# Substitutions in a minibinder against a putative transcriptional regulator

The target was a putative transcriptional regulator from Bacillales, or possibly one domain of it.

Target sequence: MERYRHLSTREYILLLLKREGELSTKDLQNRLELTKVAVSRQMIYLEKDGFVVCRVGRQKAGRPMHYYSLTQQGNEQFPNDYGQLAVDLMEHIVLADGEDRVDQFFARQQEKIIQKYEGQMEGKTLSEKVAEMARIQDDNGFMARWEQVSDEEYVITQYNCPYFKVADRYQMICARELACYRELLQTSVERTECVAIGGKRCVYQIRATQS

Starting binder sequence: MARKKEKWRYLQVRFKKGFSLKKALKKAIEALKKGKDSYEPGINVTYDRLKREHKPYSRIYKTKRNNEYIQALFEEDKVEKVIEELEKLLKKAK

Structure prediction before any mutation:
Amino acid sequence: MERYRHLSTREYILLLLKREGELSTKDLQNRLELTKVAVSRQMIYLEKDGFVVCRVGRQKAGRPMHYYSLTQQGNEQFPNDYGQLAVDLMEHIVLADGEDRVDQFFARQQEKIIQKYEGQMEGKTLSEKVAEMARIQDDNGFMARWEQVSDEEYVITQYNCPYFKVADRYQMICARELACYRELLQTSVERTECVAIGGKRCVYQIRATQS
Amino acid sequence: MARKKEKWRYLQVRFKKGFSLKKALKKAIEALKKGKDSYEPGINVTYDRLKREHKPYSRIYKTKRNNEYIQALFEEDKVEKVIEELEKLLKKAK
């Protein structure tokens, strides 16, 4: 009871559904000590956000009852540690086969990324390639933005590293990302800030090649 | 100089199918001597400082697309030894 005094109504609903699997509107009213209208309003927001799904069941009187459960996205609001599991697996590989085996995996990932996106860069100016690179990274969860800072210089800023736990332990993945930038943009790129070494963000400075 | 937190060094040279191992080795040696990255079409050199403890290794290998990698992971006080090993390979390269 006291443990949950700091949870919002929304957070407590998600917790109840996680523990119990499926609850009716009436179950939620009783557990939250809220009116039907208040519960229904919360469930509308949770459904809109994709965290819960509703099914309609029948009552003895023929009036429908709404039953709610978490979606996969709703379940993902609770603690998970896939990043640490990936690190632990890589450490096992290191103990068995050495660090070069993990770096070989990173090389395969680097080639797959280049292969996936290199065609999207063809025929573009550097400005267009930078915009495309930022879009790709933003779509992949890096929260990327770009800007032109001079006629020949661009910056891409990434506010999130979705692979942070891996990058923190195996910084070679960041070297692979930098190499992908250079290959996809076909120009000079420097990483001036990196989350993996304590930076608040990753910053890539991109300069047109001078001949 | 303050105590160094980033004593480990990582070198990666990626070079495309058909590019010279000799040229890639020269670029690797140059990067180690200058302490910095470089890029040109077909040859990408990354030279990084790492903060975590590691086990040293070096190798040359190919991916499924036949792009080739020269990689080395070593402590900073071993940089001259790594250069010497790369120079030996350069002498043997065609």
């Amino acid at each position: 009871m006291e443990r949950y005094r700091h949870l919002s109504t929304r957070e407590y609903i998600l917790l109840l559904l996680k523990r119990e699997g499926e609850l009716s509107t009436k179950d939620l009213q009783n557990r939250l000590e809220l009116t039907k209208v208040a519960v229904s309003r919360q469930m509308i927001y949770l459904e809109k956000d994709g965290f819960v799904v509703c099914r309609v069941g029948r009552q003895k009187a023929g009036r429908p009852m709404h039953y709610y459960s978490l979606t996969q996205q709703g379940n993902e609001q609770f603690p998970n540690d896939y990043g640490q599991l990936a690190v632990d697996l890589m450490e096992h590989i290191v103990l068995a086969d050495g660090e070069d085996r993990v770096d070989q995996f990173f090389a395969r990932q680097q080639e797959k990324i280049i292969q996936k996106y290199e065609g999207q860069m063809e025929g573009k100016t550097l400005s267009e390639k930078v915009a495309e690179m930022a879009r790709i990274q933003d779509d992949n969860g890096f929260m990327a933005r770009w800007e032109q800072v001079s006629d020949e210089e661009y910056v891409i800023t990434q506010y999130n590293c979705p692979y942070f736990k891996v990058a923190d332990r195996y910084q070679m993945i960041c070297a692979r990302e930098l190499a992908c930038y250079r290959e996809l943009l076909q120009t000079s790129v420097e990483r001036t800030e990196c989350v993996a070494i304590g930076g608040k963000r990753c910053v890539y400075q991109i300069r047109a090649t001078q001949s | 100089m303050a105590r160094k937190k980033e004593k480990w060094r990582y070198l990666q040279v990626r070079f495309k199918k058909g590019f010279s191992l000799k040229k890639a080795l020269k670029k690797a040696i140059e990067a180690l001597k200058k302490g910095k990255d470089s890029y040109e079409p077909g040859i990408n050199v990354t030279y990084d400082r790492l903060k975590r403890e590691h086990k040293p290794y070096s190798r040359i290998y190919k991916t499924k697309r036949n792009n080739e990698y020269i990689q080395a992971l070593f402590e900073e006080d071993k940089v001259e030894k790594v250069i010497e090993e790369l120079e030996k390979l350069l002498k043997k390269a065609k």

All structures and outcomes described here were computed predictions, not measurements.

## Tyrosines and loops along the binder's sheet

Trial 1 made the substitution Tyr57Pro in the binder's fourth strand. The tyrosine lay against target Glu99, Asp100 and Asp103 and hydrogen-bonded to Asp103. The change was predicted to be damaging, so the starting design remained the parent sequence, the best so far and the basis for the next trial. The variant could not be placed reliably on the target. Proline lacks both the aromatic ring and a backbone NH, so it probably disturbed the strand as well as the contact.

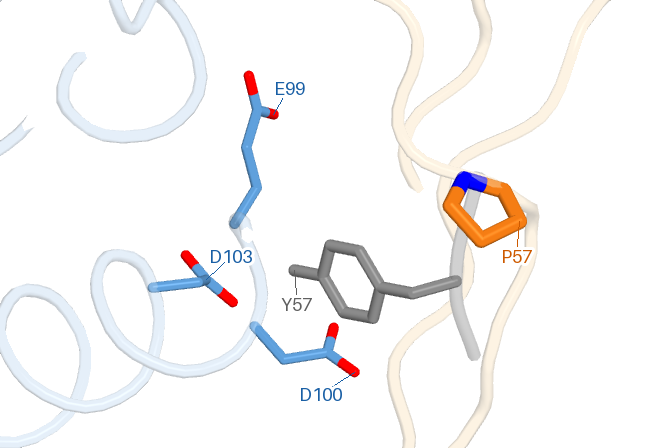
Tyr57Pro beside target Glu99, Asp100 and Asp103, with the old side chain in gray, the new one in orange and target residues in blue. Dashes in these pictures mark polar contacts in a single prediction; the text counts only contacts that most of the models share.

Trial 2 combined Tyr39Leu in the second strand with His54Phe in a loop. Binder Tyr39 rested on target Arg182, Gln186 and Thr187 and hydrogen-bonded to Gln186, while binder His54 touched and hydrogen-bonded to target Glu99. The pair came out behind in the prediction, and its position on the target was uncertain. Neither new side chain could supply those hydrogen bonds, but either substitution, or both, might have been responsible.

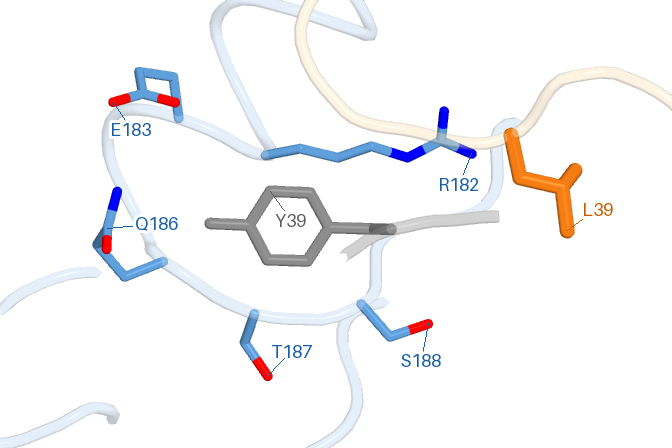
Tyr39Leu, with the variant laid onto the parent's pose, near target Arg182, Gln186 and Thr187.

Trial 3 tested Tyr69Arg in the fifth strand, where the tyrosine contacted target Ala107 and Glu111 and hydrogen-bonded to the glutamate. The variant was inferior by the score. No dependable complex emerged. Although arginine can pair with glutamate, its flexible chain may have been a poor replacement for a flat ring against this helix.

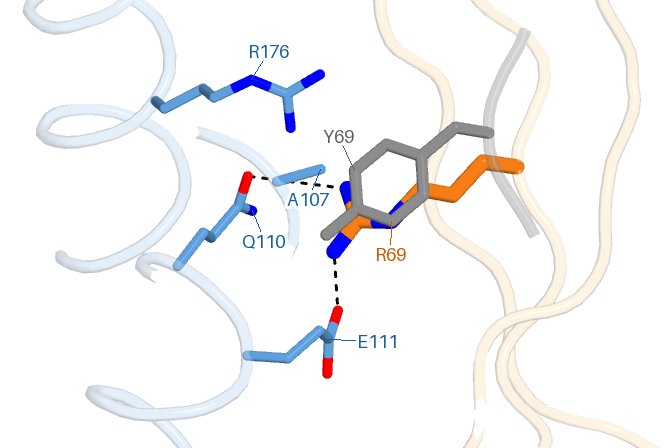
Tyr69Arg with target Ala107, Gln110, Glu111 and Arg176.

In trial 4, Leu50Thr changed a loop residue that leaned on target Gln171. It came out behind the parent sequence in the prediction. The binding arrangement was left unresolved, but the shorter, more polar threonine plausibly covered less of the glutamine or altered the loop's shape.

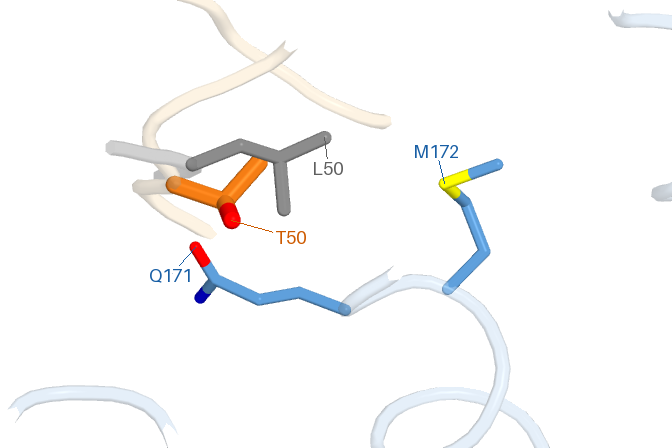
Leu50Thr, superimposed on the parent's pose, beside target Gln171 and Met172.

## The strands facing target Ala175, Arg176 and Ala179

Trial 5 placed Asn44Glu in the third strand. The asparagine sat against target Ala179 and Arg182 and hydrogen-bonded to the backbone of Ala179. The substitution was predicted to be damaging, and no trustworthy contacts could be read. Glutamate is longer and its side chain cannot donate a hydrogen bond, which may have mattered more than any attraction to the arginine.

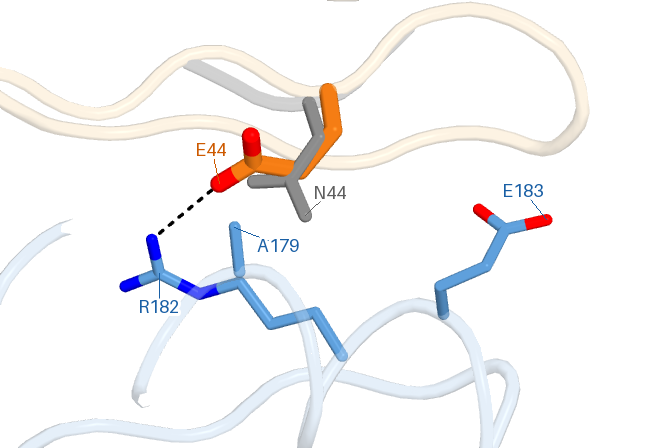
Asn44Glu near target Ala179, Arg182 and Glu183.

Trial 6 paired Asp48Met with Arg49Pro in the same strand. Binder Asp48 formed a salt bridge with target Arg191, whereas binder Arg49 only grazed target Gln171. The pair came out ahead in the prediction, and both substitutions entered the parent sequence. Met48 settled against target Ala175 in place of the salt bridge, and Pro49 had no consistent contact with the target. Nonpolar cover for the alanine's methyl group may have helped, as may a stiffer backbone at the proline; this trial could not separate the two.

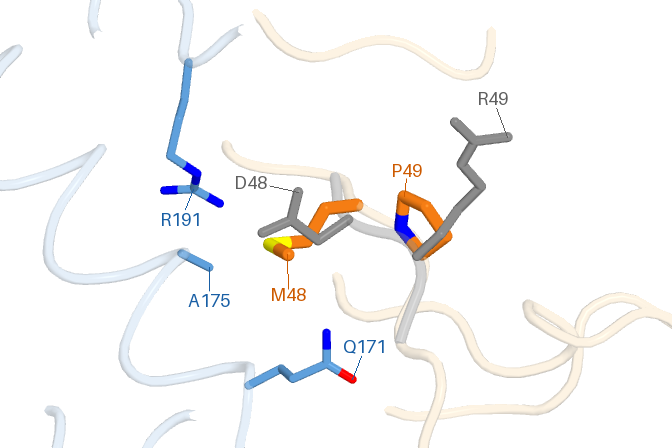
Asp48Met and Arg49Pro with target Gln171, Ala175 and Arg191.

Trial 7 introduced Gln12Met in the first strand, where the glutamine hydrogen-bonded to target Gln110. This was predicted to be advantageous and was carried forward. The methionine lay along target Arg176, suggesting that the arginine's hydrocarbon stem suited a flexible nonpolar partner. Elsewhere, binder Tyr39 gained a hydrogen bond to the backbone of target Arg182, and binder His54 and Lys55 reached target Met172 and Val94, respectively. Binder Val45 lost its backbone hydrogen bond to target Arg182.

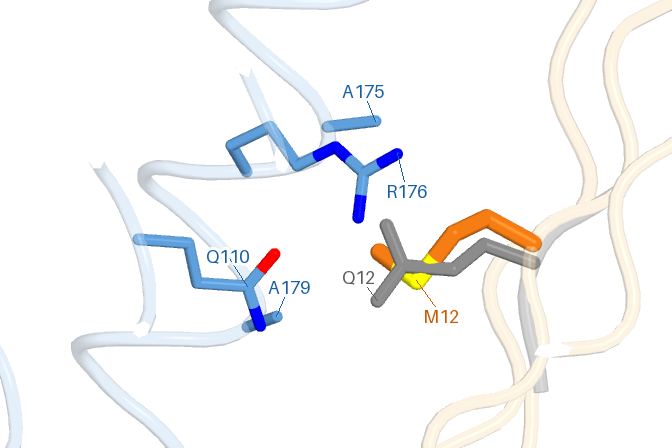
Gln12Met among target Gln110, Ala175, Arg176 and Ala179.

Trial 8 returned to the methionine resting on target Ala175, with Met48Gln. The variant was inferior by the score, so methionine stayed. Glutamine still touched the alanine and added a hydrogen bond to target Arg191, while other shifts included loss of a salt bridge between binder Lys51 and target Asp168. Both aspartate and glutamine had now reached Arg191 in designs that ranked below their methionine counterparts, suggesting that nonpolar contact was worth more here than that polar link.

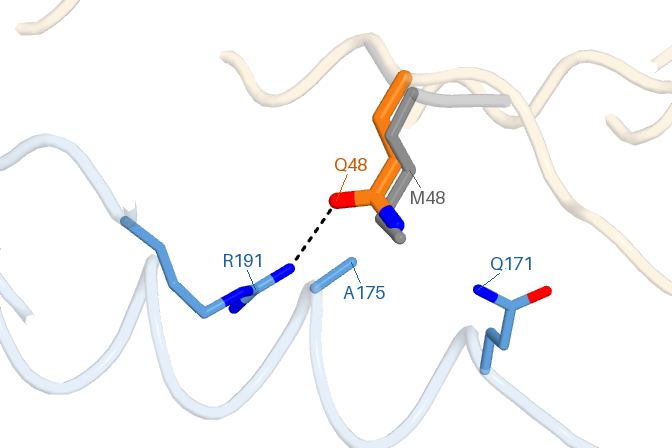
Met48Gln beside target Gln171, Ala175 and Arg191.

Trial 9 made Tyr10Ile in the first strand. The tyrosine contacted target Asp103, Met172 and Ala175 and hydrogen-bonded to target Asp103 and Arg176. The variant came out far behind in the prediction, without a well-defined position on the target. Isoleucine kept nonpolar character but had neither the ring's reach nor its hydroxyl, so hydrophobicity alone was apparently insufficient.

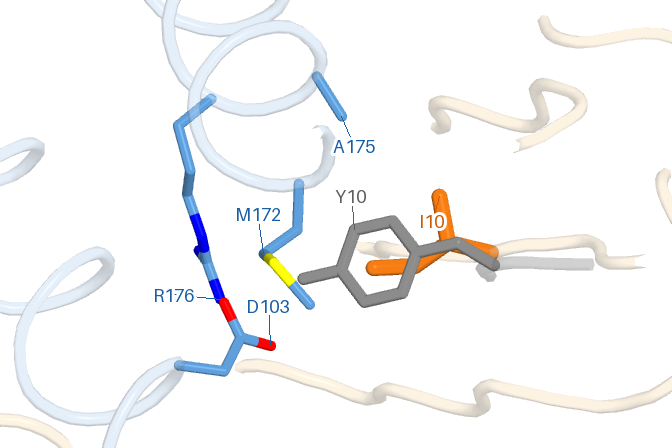
Tyr10Ile with target Asp103, Met172, Ala175 and Arg176.

## The binder's loops and strand ends

Trial 10 tested Asp37Ser in a loop, where the aspartate lay against target Arg182 and formed a salt bridge with it. The substitution was predicted to be strongly damaging. Serine scarcely reached the arginine, and binder Tyr39 lost its hydrogen bond to that residue's backbone. The charge pair probably anchored this loop in a way that a short, neutral side chain could not.

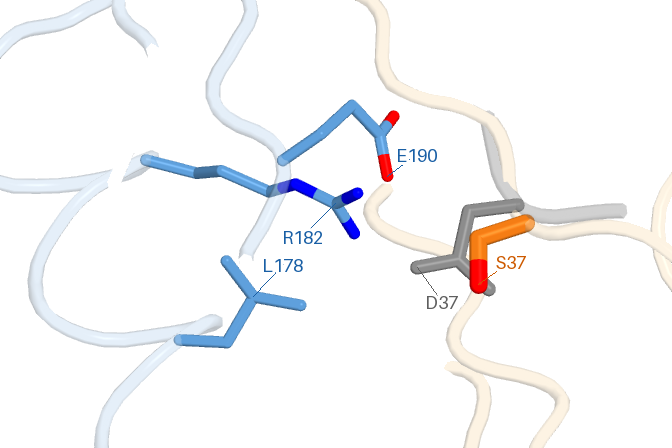
Asp37Ser near target Leu178, Arg182 and Glu190.

In trial 11, His54Tyr replaced the loop histidine that touched target Glu99 and Met172 and hydrogen-bonded to Glu99. The variant was inferior to the parent sequence by the score. Tyrosine touched both residues too, but exchanged the Glu99 hydrogen bond for bonds to the backbone of target Arg169 and Gln171. The salt bridge from binder Lys51 to target Asp168 also disappeared. The larger ring may have displaced the loop, at a cost that the new hydrogen bonds did not repay.

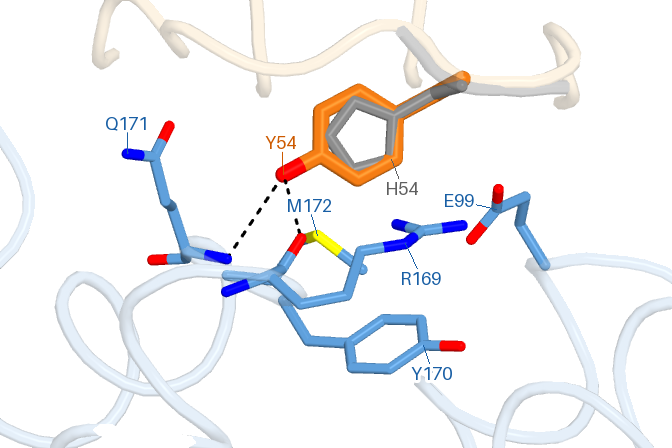
His54Tyr with target Glu99, Arg169, Gln171 and Met172.

Trial 12 combined Glu53Lys and His54Gly in that loop. The backbone of binder Glu53 hydrogen-bonded to target Arg169, and the histidine engaged target Glu99 and Met172 as before. This pair came out far behind in the prediction. Lys53 found no lasting partner, Gly54 only brushed target Glu99, and binder Lys55 and Leu73 lost target contacts as well. Removing the ring may have loosened the region, but the charge reversal could also have contributed.

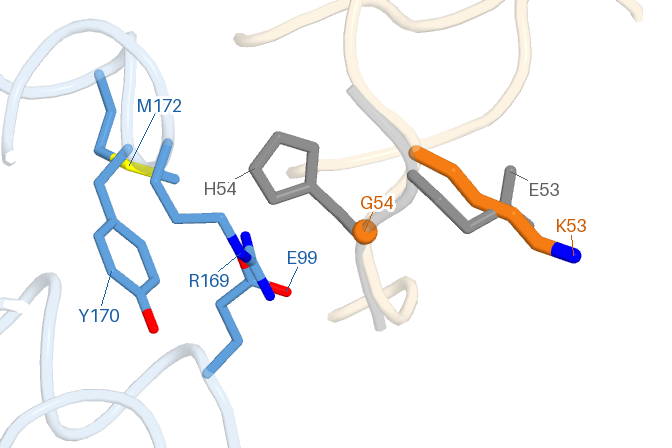
His54Gly and Glu53Lys near target Glu99, Arg169, Tyr170 and Met172.

Trial 13 made Lys51Arg in the same loop. The lysine formed a salt bridge with target Asp168 and a hydrogen bond to the backbone of target Ala196, while its own backbone bonded to target Gln171. The substitution was predicted to be tolerated, ranking about level, and the parent sequence kept lysine. Arginine preserved these interactions and also touched target Ile197. Either long, positive side chain seemed able to serve.

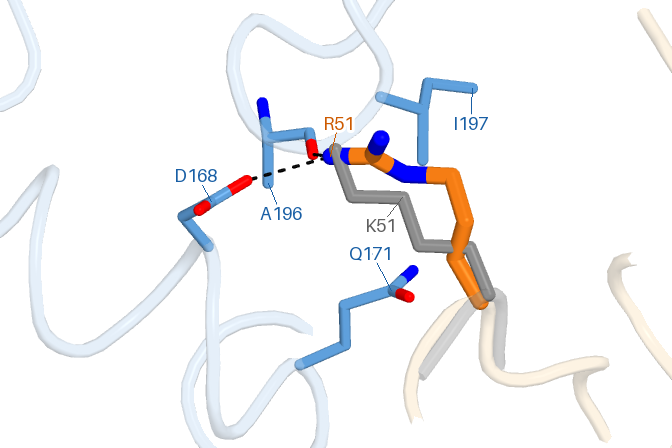
Lys51Arg beside target Asp168, Gln171, Ala196 and Ile197.

Trial 14 introduced Asn66Gly in the fifth strand, at a residue with no persistent target contact. The variant was superior by the score and became the parent sequence. Glycine made no regular contact either, so direct interactions did not explain the result. Elsewhere, binder Arg14 and Tyr69 gained contact with target Ile114 and Gln110, respectively, and binder Thr46 hydrogen-bonded to target Arg182, while binder Asn67 no longer rested on target Glu111. Glycine's backbone freedom may have let the sheet settle differently.

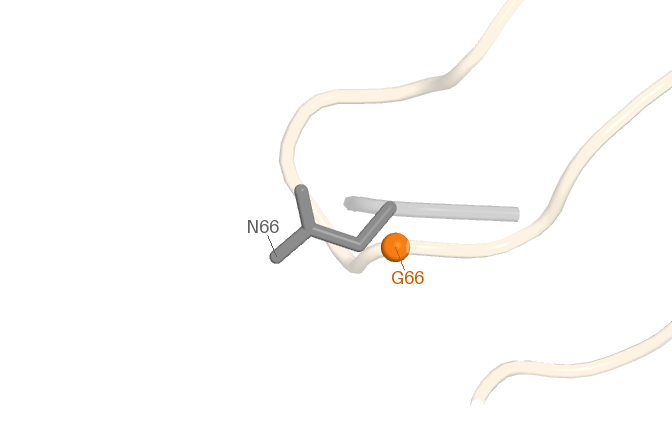
Asn66Gly, with no target residue close enough to be drawn.

## The sheet face opposite target Arg182 and Asp103

Trial 15 tested Asn44Ser in the third strand. In this parent sequence, the asparagine touched target Ala179 and hydrogen-bonded to target Arg182. The substitution was predicted to be damaging. Serine made only glancing contact with either residue. Since the longer glutamate had also fallen behind, the site appeared to favor asparagine's combination of length and a neutral amide.

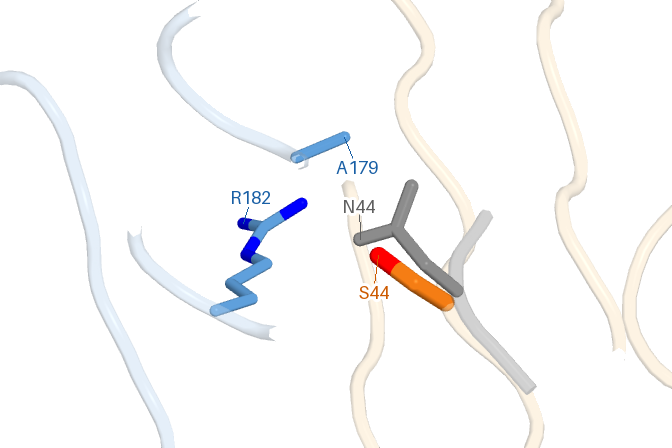
Asn44Ser beside target Ala179 and Arg182.

Trial 16 placed Tyr10Glu in the first strand, where the tyrosine still hydrogen-bonded to target Asp103 and Arg176 and covered target Met172 and Ala175. The variant was far inferior by the score. Glutamate kept contact with Met172 and formed a salt bridge with Arg176, but brought its negative charge close to Asp103. Repulsion probably contributed, although the large setback with uncharged isoleucine suggested that losing the ring and hydroxyl was costly in itself.

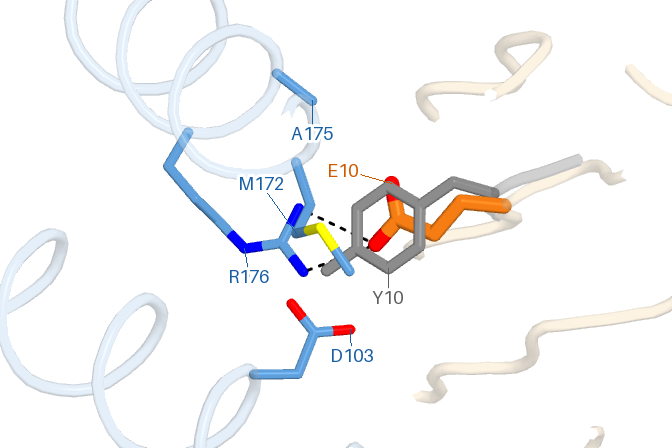
Tyr10Glu among target Asp103, Met172, Ala175 and Arg176.

Trial 17 made Arg59Phe in the fourth strand, where the arginine formed a salt bridge with target Asp100. It came out ahead in the prediction and was retained. Phenylalanine lay across target Asp100, Asp103 and Gln104, and contacts around target Arg182 rearranged as well. A broad ring against the helix may have offered more than a salt bridge competing with water, since even polar side chains have carbon surfaces to cover.

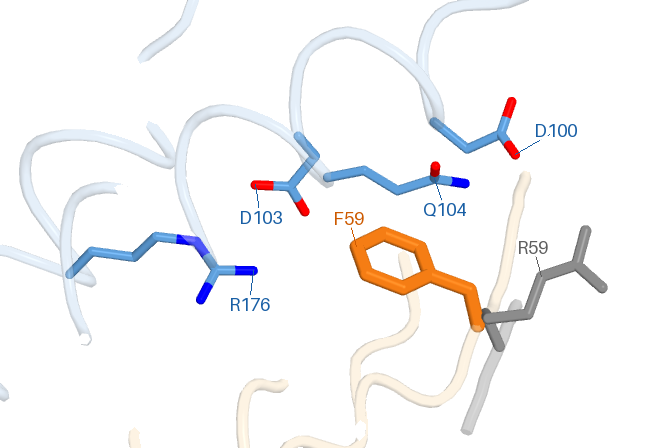
Arg59Phe with target Asp100, Asp103, Gln104 and Arg176.

## The interface as a whole

The best design carried Gln12Met, Asp48Met, Arg49Pro, Arg59Phe and Asn66Gly. It came out far ahead of the starting design in the prediction, and its interface was modelled with confidence.

Final binder sequence: MARKKEKWRYLMVRFKKGFSLKKALKKAIEALKKGKDSYEPGINVTYMPLKREHKPYSFIYKTKRGNEYIQALFEEDKVEKVIEELEKLLKKAK

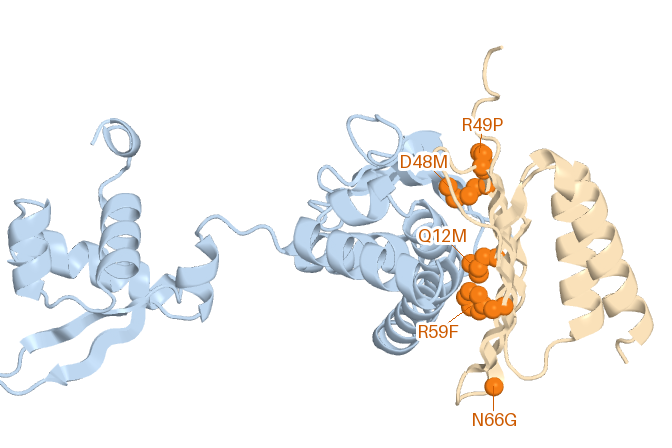
The whole final complex, with the target in pale blue, the binder in pale orange and the side chains that differ from the start as orange spheres.

Against this target, the predictions most clearly favored a tyrosine at binder position 10, linking target Asp103 and Arg176, and an aspartate at binder position 37, paired with target Arg182. They also favored keeping the binder's tyrosines at 57 and 69, asparagine at 44, leucine at 50 and histidine at 54, with either lysine or arginine at 51. Support for binder Tyr39 and Glu53 was less direct, because neither was changed alone.

The predictions preferred methionine at binder positions 12 and 48 and phenylalanine at 59 to the polar residues tried there, although Met12 was not among the final model's main contacts. They also favored glycine at 66, away from the target, while the separate value of binder Pro49 remained unknown.

The changes to avoid, by these predictions, were removing the interface tyrosine rings, shortening the side chains that reached target Arg182, remodelling the loop at binder His54 and placing negative charge beside target Asp103. A new hydrogen bond or salt bridge did not make up for replacing a side chain that already fitted the modelled surface.